The target is urease accessory protein UreD.

Target sequence: MSLAEQIEQQQDDAGWSAHLQLRFVQRDGVTRLGAWKHFGPLLVQRPFYPEGAPCHVYVLHPPGGIVAGDRLELDIHLEPGSHALLTMPGASKFYRSIGPTARLAQRFHLAAGSTLEWLPQDSIFFSGARASLASRFTLEPGARLLAWETLCLGRPVMHERFDHGALDSLLHIELPDEVGLHERLRLEGGHLGKLGGHPLLATFCAAPANQAVLEQVRPLLDELGNPAGATLLGSLLVIRVLDHDNQHLQRTLQRLWHVLRPAILGLPACPPRIWAT

Starting minibinder sequence: MKYKKIKAKAIKEGDDTWVELSEESKKEFGESPLIPQNDLPKEKEVEIEINDKGLITSIVKIN

The two are predicted to dock like this:
Amino acid sequence: MSLAEQIEQQQDDAGWSAHLQLRFVQRDGVTRLGAWKHFGPLLVQRPFYPEGAPCHVYVLHPPGGIVAGDRLELDIHLEPGSHALLTMPGASKFYRSIGPTARLAQRFHLAAGSTLEWLPQDSIFFSGARASLASRFTLEPGARLLAWETLCLGRPVMHERFDHGALDSLLHIELPDEVGLHERLRLEGGHLGKLGGHPLLATFCAAPANQAVLEQVRPLLDELGNPAGATLLGSLLVIRVLDHDNQHLQRTLQRLWHVLRPAILGLPACPPRIWAT
Amino acid sequence: MKYKKIKAKAIKEGDDTWVELSEESKKEFGESPLIPQNDLPKEKEVEIEINDKGLITSIVKIN
């Protein structure tokens, strides 16, 4: 490689690339992490089984932060009948950018009768961060989903507002024979009017749900002083919570999960120990 | 908490979208509804579900 080519590659490499591909397979009533591979600093800890059949996995990003131009991809495949619960030990932090956009793409394919619980920590966008998020959940017949996404704009605990930067977030949930959810949220720094100036937005999606589940959820949201609501789109329950306090929001999501896990999955809540730290 | 389904006008300005409520609806739900999404049809009538806190929980295109 010539010196000119080395310089050109350095100038074209605005950030790190990472790709994590996981495949979950059910064997004899227990879900195992099958073939998996990674490139770059996205990886998982060894699976564990605190409640028996569901496979619990912590997704890790050891660098601790996502910088300008980083490209992270997560591909999760659940084979028929498998059940995986994925969470993270810490928040994903998006640092200030002077130009390049950090990109995170997450794809989840849920084969027939499989169950995904995607319960990550917050995504925190420092003022000046530029980020593009794309999340896609594809459910085959009989698949079940509990998934949330928490966007934290700026650092409220540091009294930092999201006065600069940009967020472009795409969320797709595809259900068999239903419309599902297809939405995009664009926010520019200094312009949070669509969120009423609230720096925190959580979206919690659950399927298959029904009117009875919606009626269990809405009273919990009614108890909150902050804006929150839930609706049913066919069999997809969509909950939205706007907040100013990270801890309050996390407690809200965990309380909702304690209700939704039995109602949708028929399982008692078994909270990951790392949520208490 | 009350949830109501009402008709409203979706307004798309570039890549940004907002919802225009009638004057009567503004009295009940506020002048600036909370809209955690952008992908709406260009300037078309929509049915929204909105609650007492002014949060839009769903938006459906009316054909």

The structures here were computed rather than measured, so every effect on binding is a prediction.

Round 1 made the edit M1→N at the binder's N-terminus, and the variant scored far below the starting design, which served as the baseline. The methionine had rested against the target's helical D222 and hydrogen-bonded to it through its own backbone. With asparagine there was no reliable bound structure to inspect, though the shorter side chain may have been unable to replace that packing.

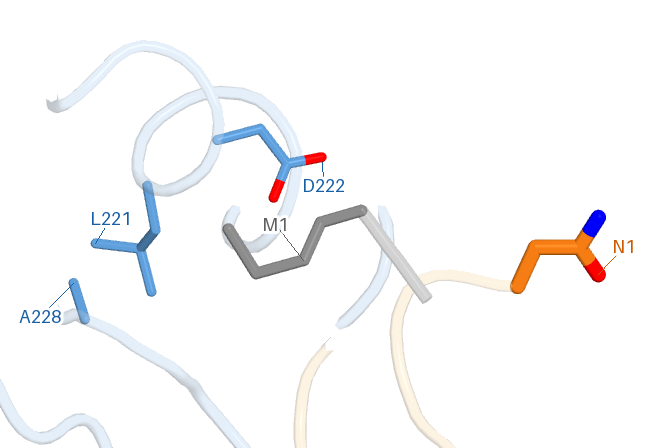
M1→N is overlaid on the earlier design's pose, with the old side chain in gray, the new one in orange and target residues L221, D222 and A228 in blue. Here and below, any dashes link polar atoms that lie close in one sampled model; a bond that most other predictions lack is treated as absent in the text.

E49→L, in the binder's third strand, gave a far poorer predicted binder in round 2. The glutamate had formed a salt bridge with target R218 and a hydrogen bond with target T231. Leucine can make neither, which probably explains why the variant could not be placed on UreD with confidence.

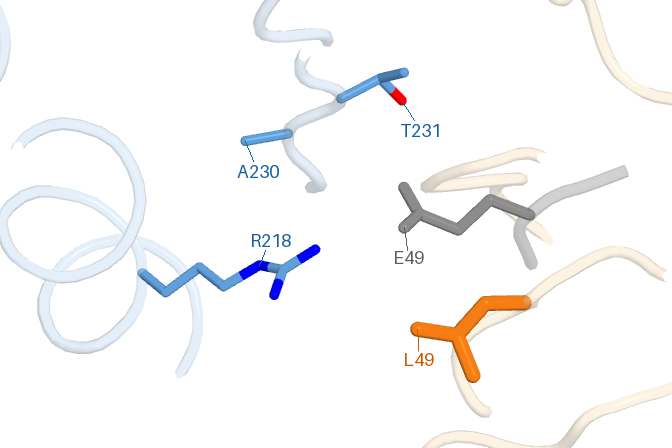
E49→L is shown beside target R218, A230 and T231.

Round 3 paired P36→R with T57→Q, and the result was predicted to bind much more weakly. In a binder loop, P36 had nestled against target L201 and R240, whereas arginine only grazed target E183 and R184. In the binder's fourth strand, Q57 kept threonine's contacts with target G229 and T231 and added hydrogen bonds to A230 and R240. Elsewhere, the salt bridge to target R186 passed from binder D15 to D16. A positive charge may be unwelcome beside the target's leucine and arginine, but neither edit was tested alone.

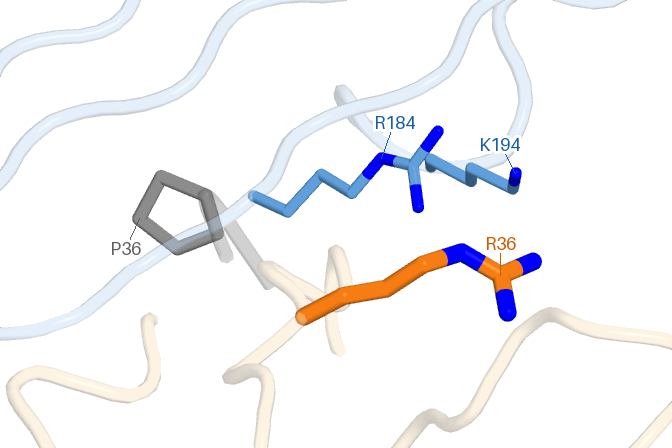
P36→R appears with target R184 and K194, with the old binder laid onto the new pose.

In round 4, Y3→H, K53→R and L55→I together were predicted to be severely damaging. Binder Y3, in the first strand, had lain against target R218 and G229 and hydrogen-bonded to the backbone of A230. In a binder loop, K53 had bonded to the backbone of target L224 and N226, while L55 touched target A228. No dependable complex emerged, so the loss could not be traced to any one of these fairly conservative swaps.

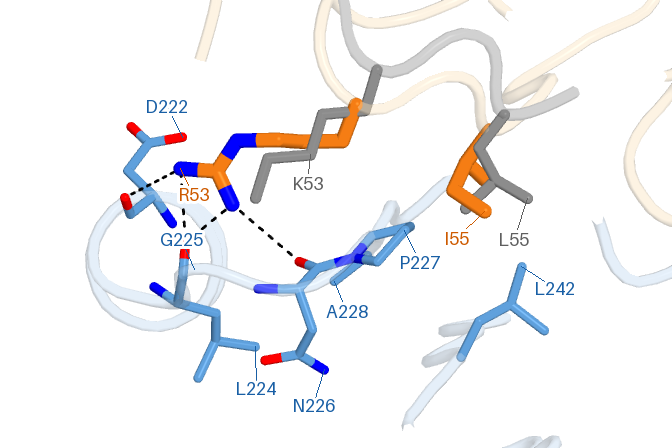
K53→R and L55→I are drawn near target D222, L242 and the stretch from L224 to A228.

Round 5 combined M1→D, Q37→E and T57→H, and scored far below the baseline. The binder's loop residue Q37 had sat against target E183, and M1 against target D222, so two edits put acids next to acids. Histidine also brought a ring to where threonine had met target G229 and T231. Repulsion and crowding were both plausible, but there was no trustworthy pose to distinguish them.

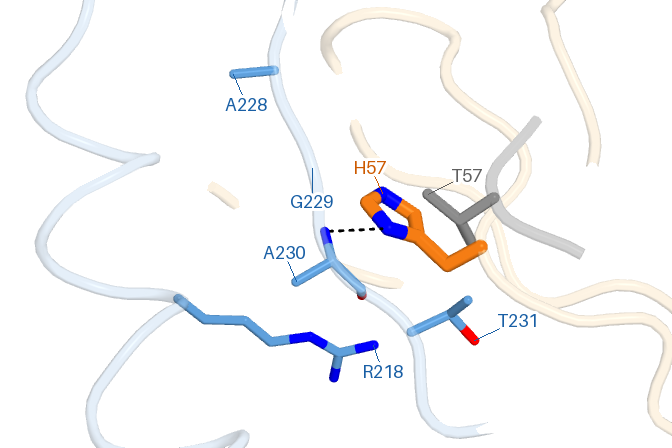
T57→H is shown with target R218 and residues A228 through T231.

K5→R, W18→F and P36→F came in round 6, yielding a better predicted binder that became the new baseline. R5, in the binder's first strand, hydrogen-bonded to the backbone of target L232, where lysine had made no lasting contact. F36 kept proline's contacts with target L201 and R240 and also reached L242, suggesting that an aromatic ring covered this leucine-rich patch more fully. Binder position 18, in the second strand, had no consistent target contact before or after.

Binder T57 also gained a backbone hydrogen bond to target R240, while binder T17 and Q37 lost theirs to target K194. The contacts pointed toward R5 and F36, though the gain could only be credited to all three edits together.

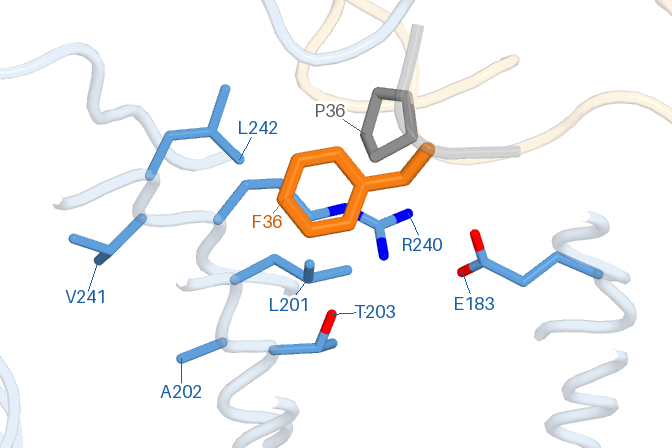
P36→F is shown among target residues including L201, R240 and L242.

With T57→K in round 7, the design was predicted to bind far more weakly than this new baseline. Threonine had fitted against target G229 and A230 and hydrogen-bonded to T231, in addition to its backbone bond with R240. The lysine variant had no convincing binding mode, perhaps because a long, positive side chain fitted badly so close to the target's strand and its arginines.

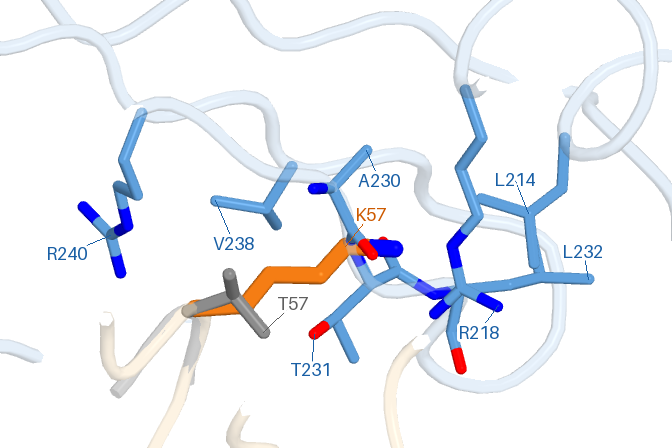
T57→K is overlaid on the earlier pose, near target R218, A230, T231 and R240.

Round 8 tried E49→L on the updated baseline, and it again scored far below. The salt bridge to target R218 and hydrogen bond to target T231 were once more forfeited, and the placement became uncertain. Evidently the round 6 edits could not compensate for losing this glutamate.

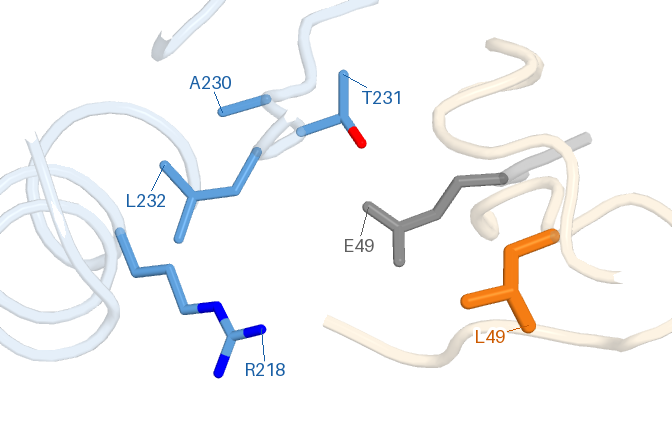
E49→L appears alongside target R218, A230, T231 and L232.

The round 9 edit, S58→E, was predicted to be highly damaging. This serine in the binder's fourth strand had tucked against target T231 and L233. Glutamate left no reliable pose, possibly because it was too large for the space or because its charge was costly to bury beside a leucine.

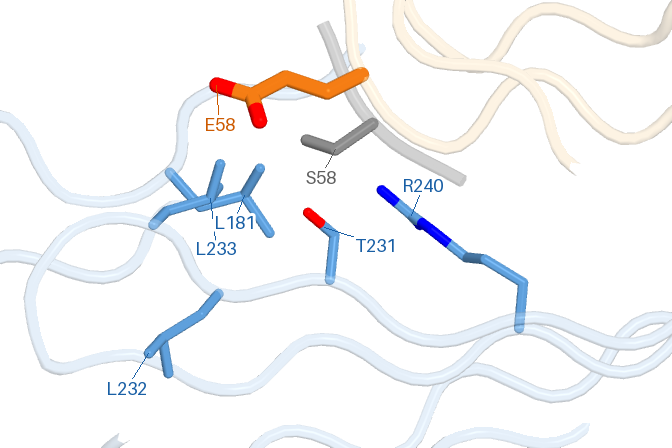
S58→E is drawn with target L181, T231, L232, L233 and R240.

Round 10 brought Y3→E and K53→Y, which made a much poorer predicted binder. The first edit removed the ring that had lain on target R218 and G229, and the second removed the lysine that bonded to the backbone of target L224. With the complex poorly defined, their effects could not be separated, though offering R218 another acid clearly did not rescue the pair.

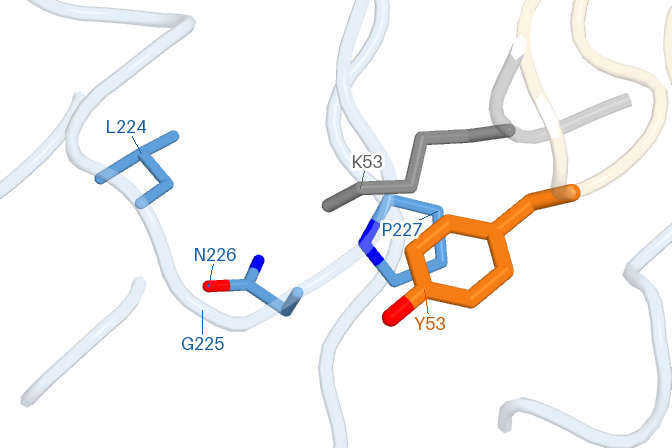
K53→Y is shown by target L224, G225, N226 and P227.

D15→N joined S58→E in round 11, and the variant scored far below the baseline. In its binder loop, D15 had only brushed target R186, while S58 had contacted target T231 and L233. Again no credible complex formed. Since S58→E had done this alone, the round said little about D15→N.

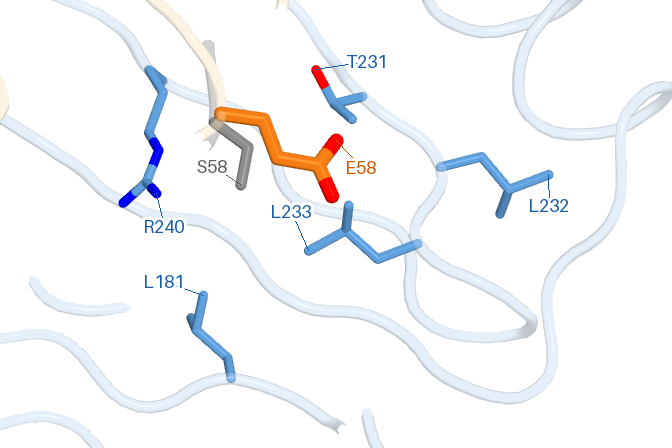
S58→E is laid onto the earlier pose among target residues including T231, L233 and R240.

Round 12 introduced P33→I, E49→K and V60→A, a combination predicted to bind much more weakly. Binder P33 had made glancing contact with target K194, and V60, in the fourth strand, had leaned on target L233. The variant could not be positioned reliably. Charge reversal at binder position 49, opposite target R218, was the obvious suspect given the E49→L results, but the other edits may have contributed.

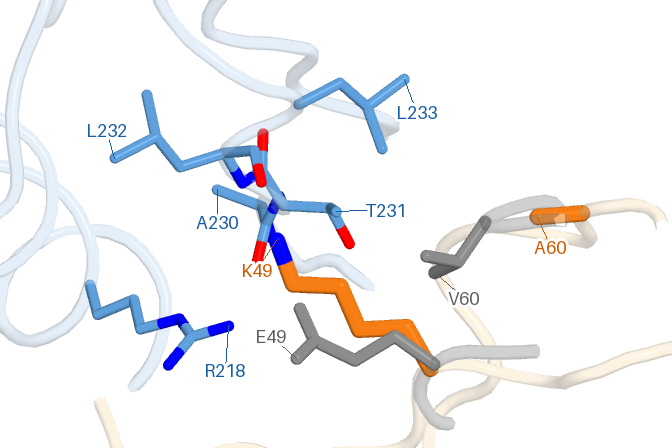
E49→K and V60→A are overlaid on the earlier pose, with target R218 and A230 through L233.

A far poorer predicted binder came from T57→Y in round 13. Tyrosine lay against target G229, T231 and R240 and hydrogen-bonded to the backbone of G229, but gave up threonine's bond to T231. The binder also shifted, separating its M1 from target D222 and breaking the salt bridge between its D16 and target K194. The large ring seemed to be accommodated only at the expense of contacts elsewhere.

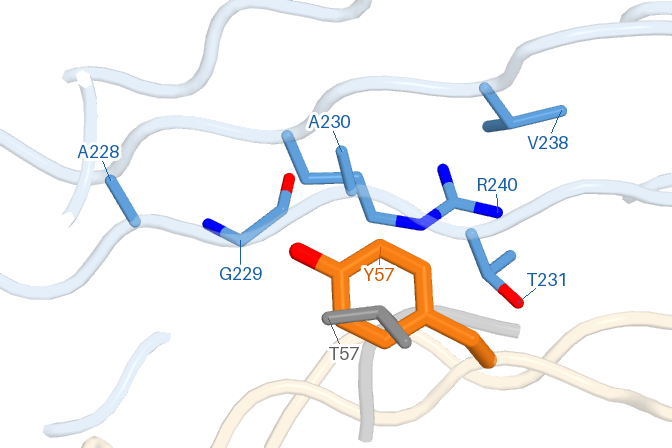
T57→Y appears with target A228 through T231, V238 and R240.

In round 14, D39→E was predicted to be tolerated, scoring about level with the baseline. This binder loop residue stayed against target R184 and, being one carbon longer, now formed a salt bridge with it. The cost of shedding water and fixing a flexible side chain may have offset the new bond. The edit was not carried forward.

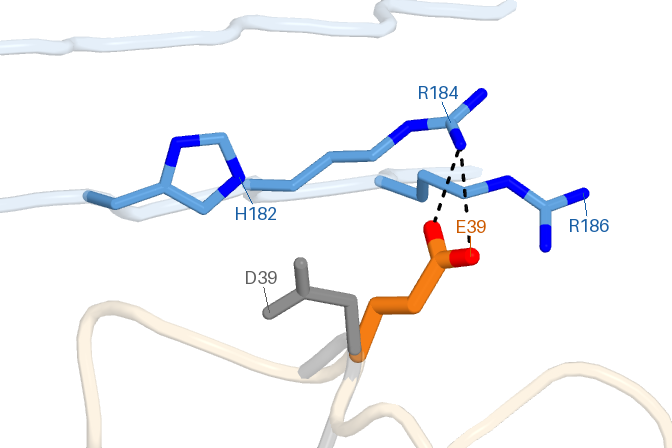
D39→E is shown near target H182, R184 and R186.

Round 15 made N51→T in the binder's third strand, which scored above the baseline and was kept. Asparagine had hydrogen-bonded to the backbone of target A228, which threonine only skimmed. Nearby, binder L55 gained contact with target P227, and binder K53 lost its bond to target L224. These contacts did not readily explain the gain, although threonine's general preference for strands may have helped.

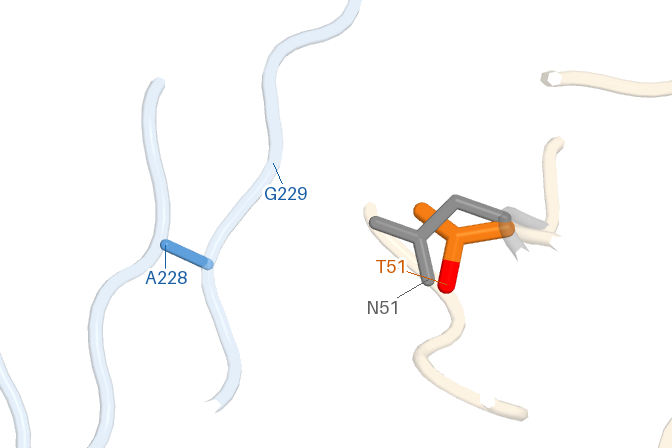
N51→T is drawn beside target A228 and G229.

T57→I, in round 16, was predicted to bind more weakly, though the drop was not as steep as with lysine or tyrosine. Isoleucine preserved the contacts with target G229 and A230 and the backbone bond to R240. However, it could not hydrogen-bond to target T231, and binder S58 lost touch with that residue too. Threonine's branched shape probably supplied part of the fit, and its smaller size and hydroxyl the rest.

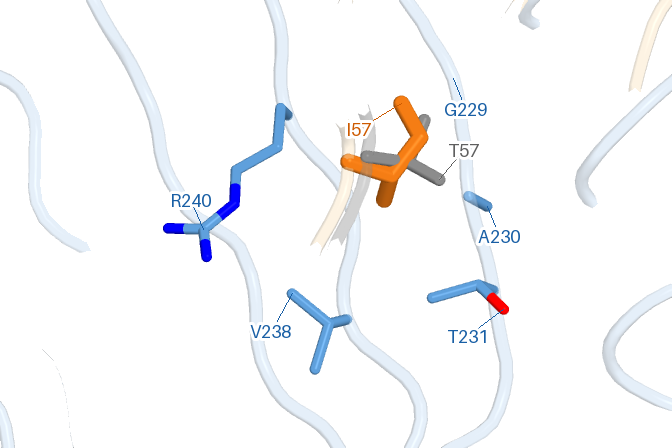
T57→I is shown with target G229, A230, T231, V238 and R240.

Round 17 combined M1→Q with I35→S, and the design was predicted to bind more tightly, so both edits entered the baseline. Q1 retained the backbone hydrogen bond to target D222 and added side-chain bonds to D222 and the backbone of target A228. Its extra carbon may have provided reach that asparagine lacked in round 1. In the binder loop, S35 made the same backbone-to-backbone bond with target K194 as isoleucine had. The new bonds made Q1 the likelier contributor, but it was never isolated.

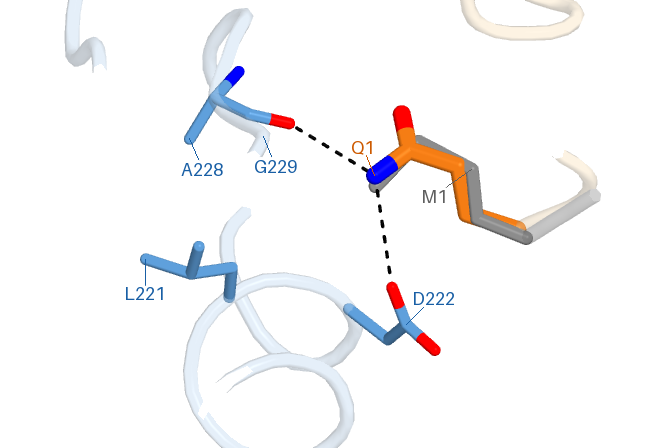
M1→Q appears among target L221, D222, A228 and G229.

D15→Q in round 18 scored about the same as the baseline and was not adopted. Both side chains made only marginal contact with target R186, so there was probably little to gain or lose.

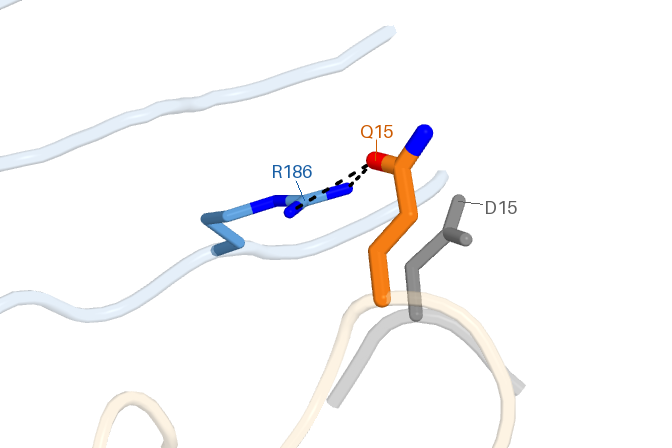
D15→Q is shown next to target R186.

The best design was the one from round 17, carrying M1→Q, K5→R, W18→F, I35→S, P36→F and N51→T. It scored far above the starting design, and its interface was modeled with confidence.

Final sequence: QKYKRIKAKAIKEGDDTFVELSEESKKEFGESPLSFQNDLPKEKEVEIEITDKGLITSIVKIN

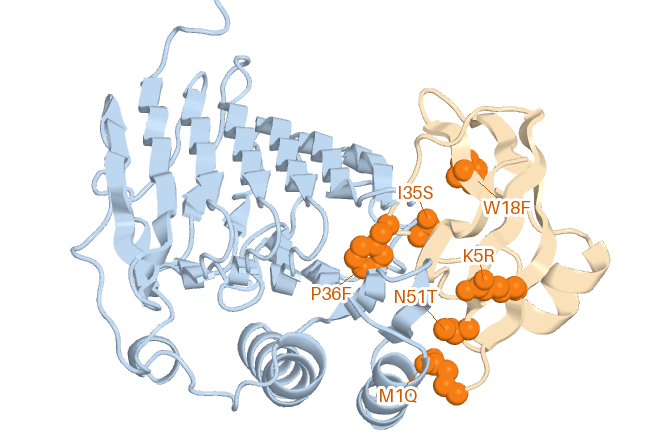
The whole final complex shows the target in pale blue and the binder in pale orange, with side chains that differ from the start as orange spheres.

The predictions favored a binder that fitted closely along UreD's A228 to L233 strand. The clearest preferences were glutamate at binder position 49, pairing with target R218 and T231, and threonine at 57, compact and able to hydrogen-bond to T231. A small serine suited binder position 58. Around these, the best design kept an aromatic Y3 against target R218 and G229, a hydrophobic L55 against P227 and A228, and threonine at binder position 51. Its long, polar Q1 and R5 reached the target's backbone, although both arrived alongside other edits.

The binder's loop from 34 to 39 supplied the other part of the interface. There, the favored design set hydrophobic L34 and F36 against the patch around target L195, L201 and L242, while binder S35 and N38 made backbone bonds to target K194 and R184. The swaps tested alone at binder positions 15 and 39 mattered little. The predictions argued against removing the acid at binder position 49, enlarging 57, or placing glutamate at 58 or asparagine at 1, and less directly against replacing Y3 or putting arginine at 36. Extra contacts alone did not ensure a better predicted binder, especially when they displaced existing ones.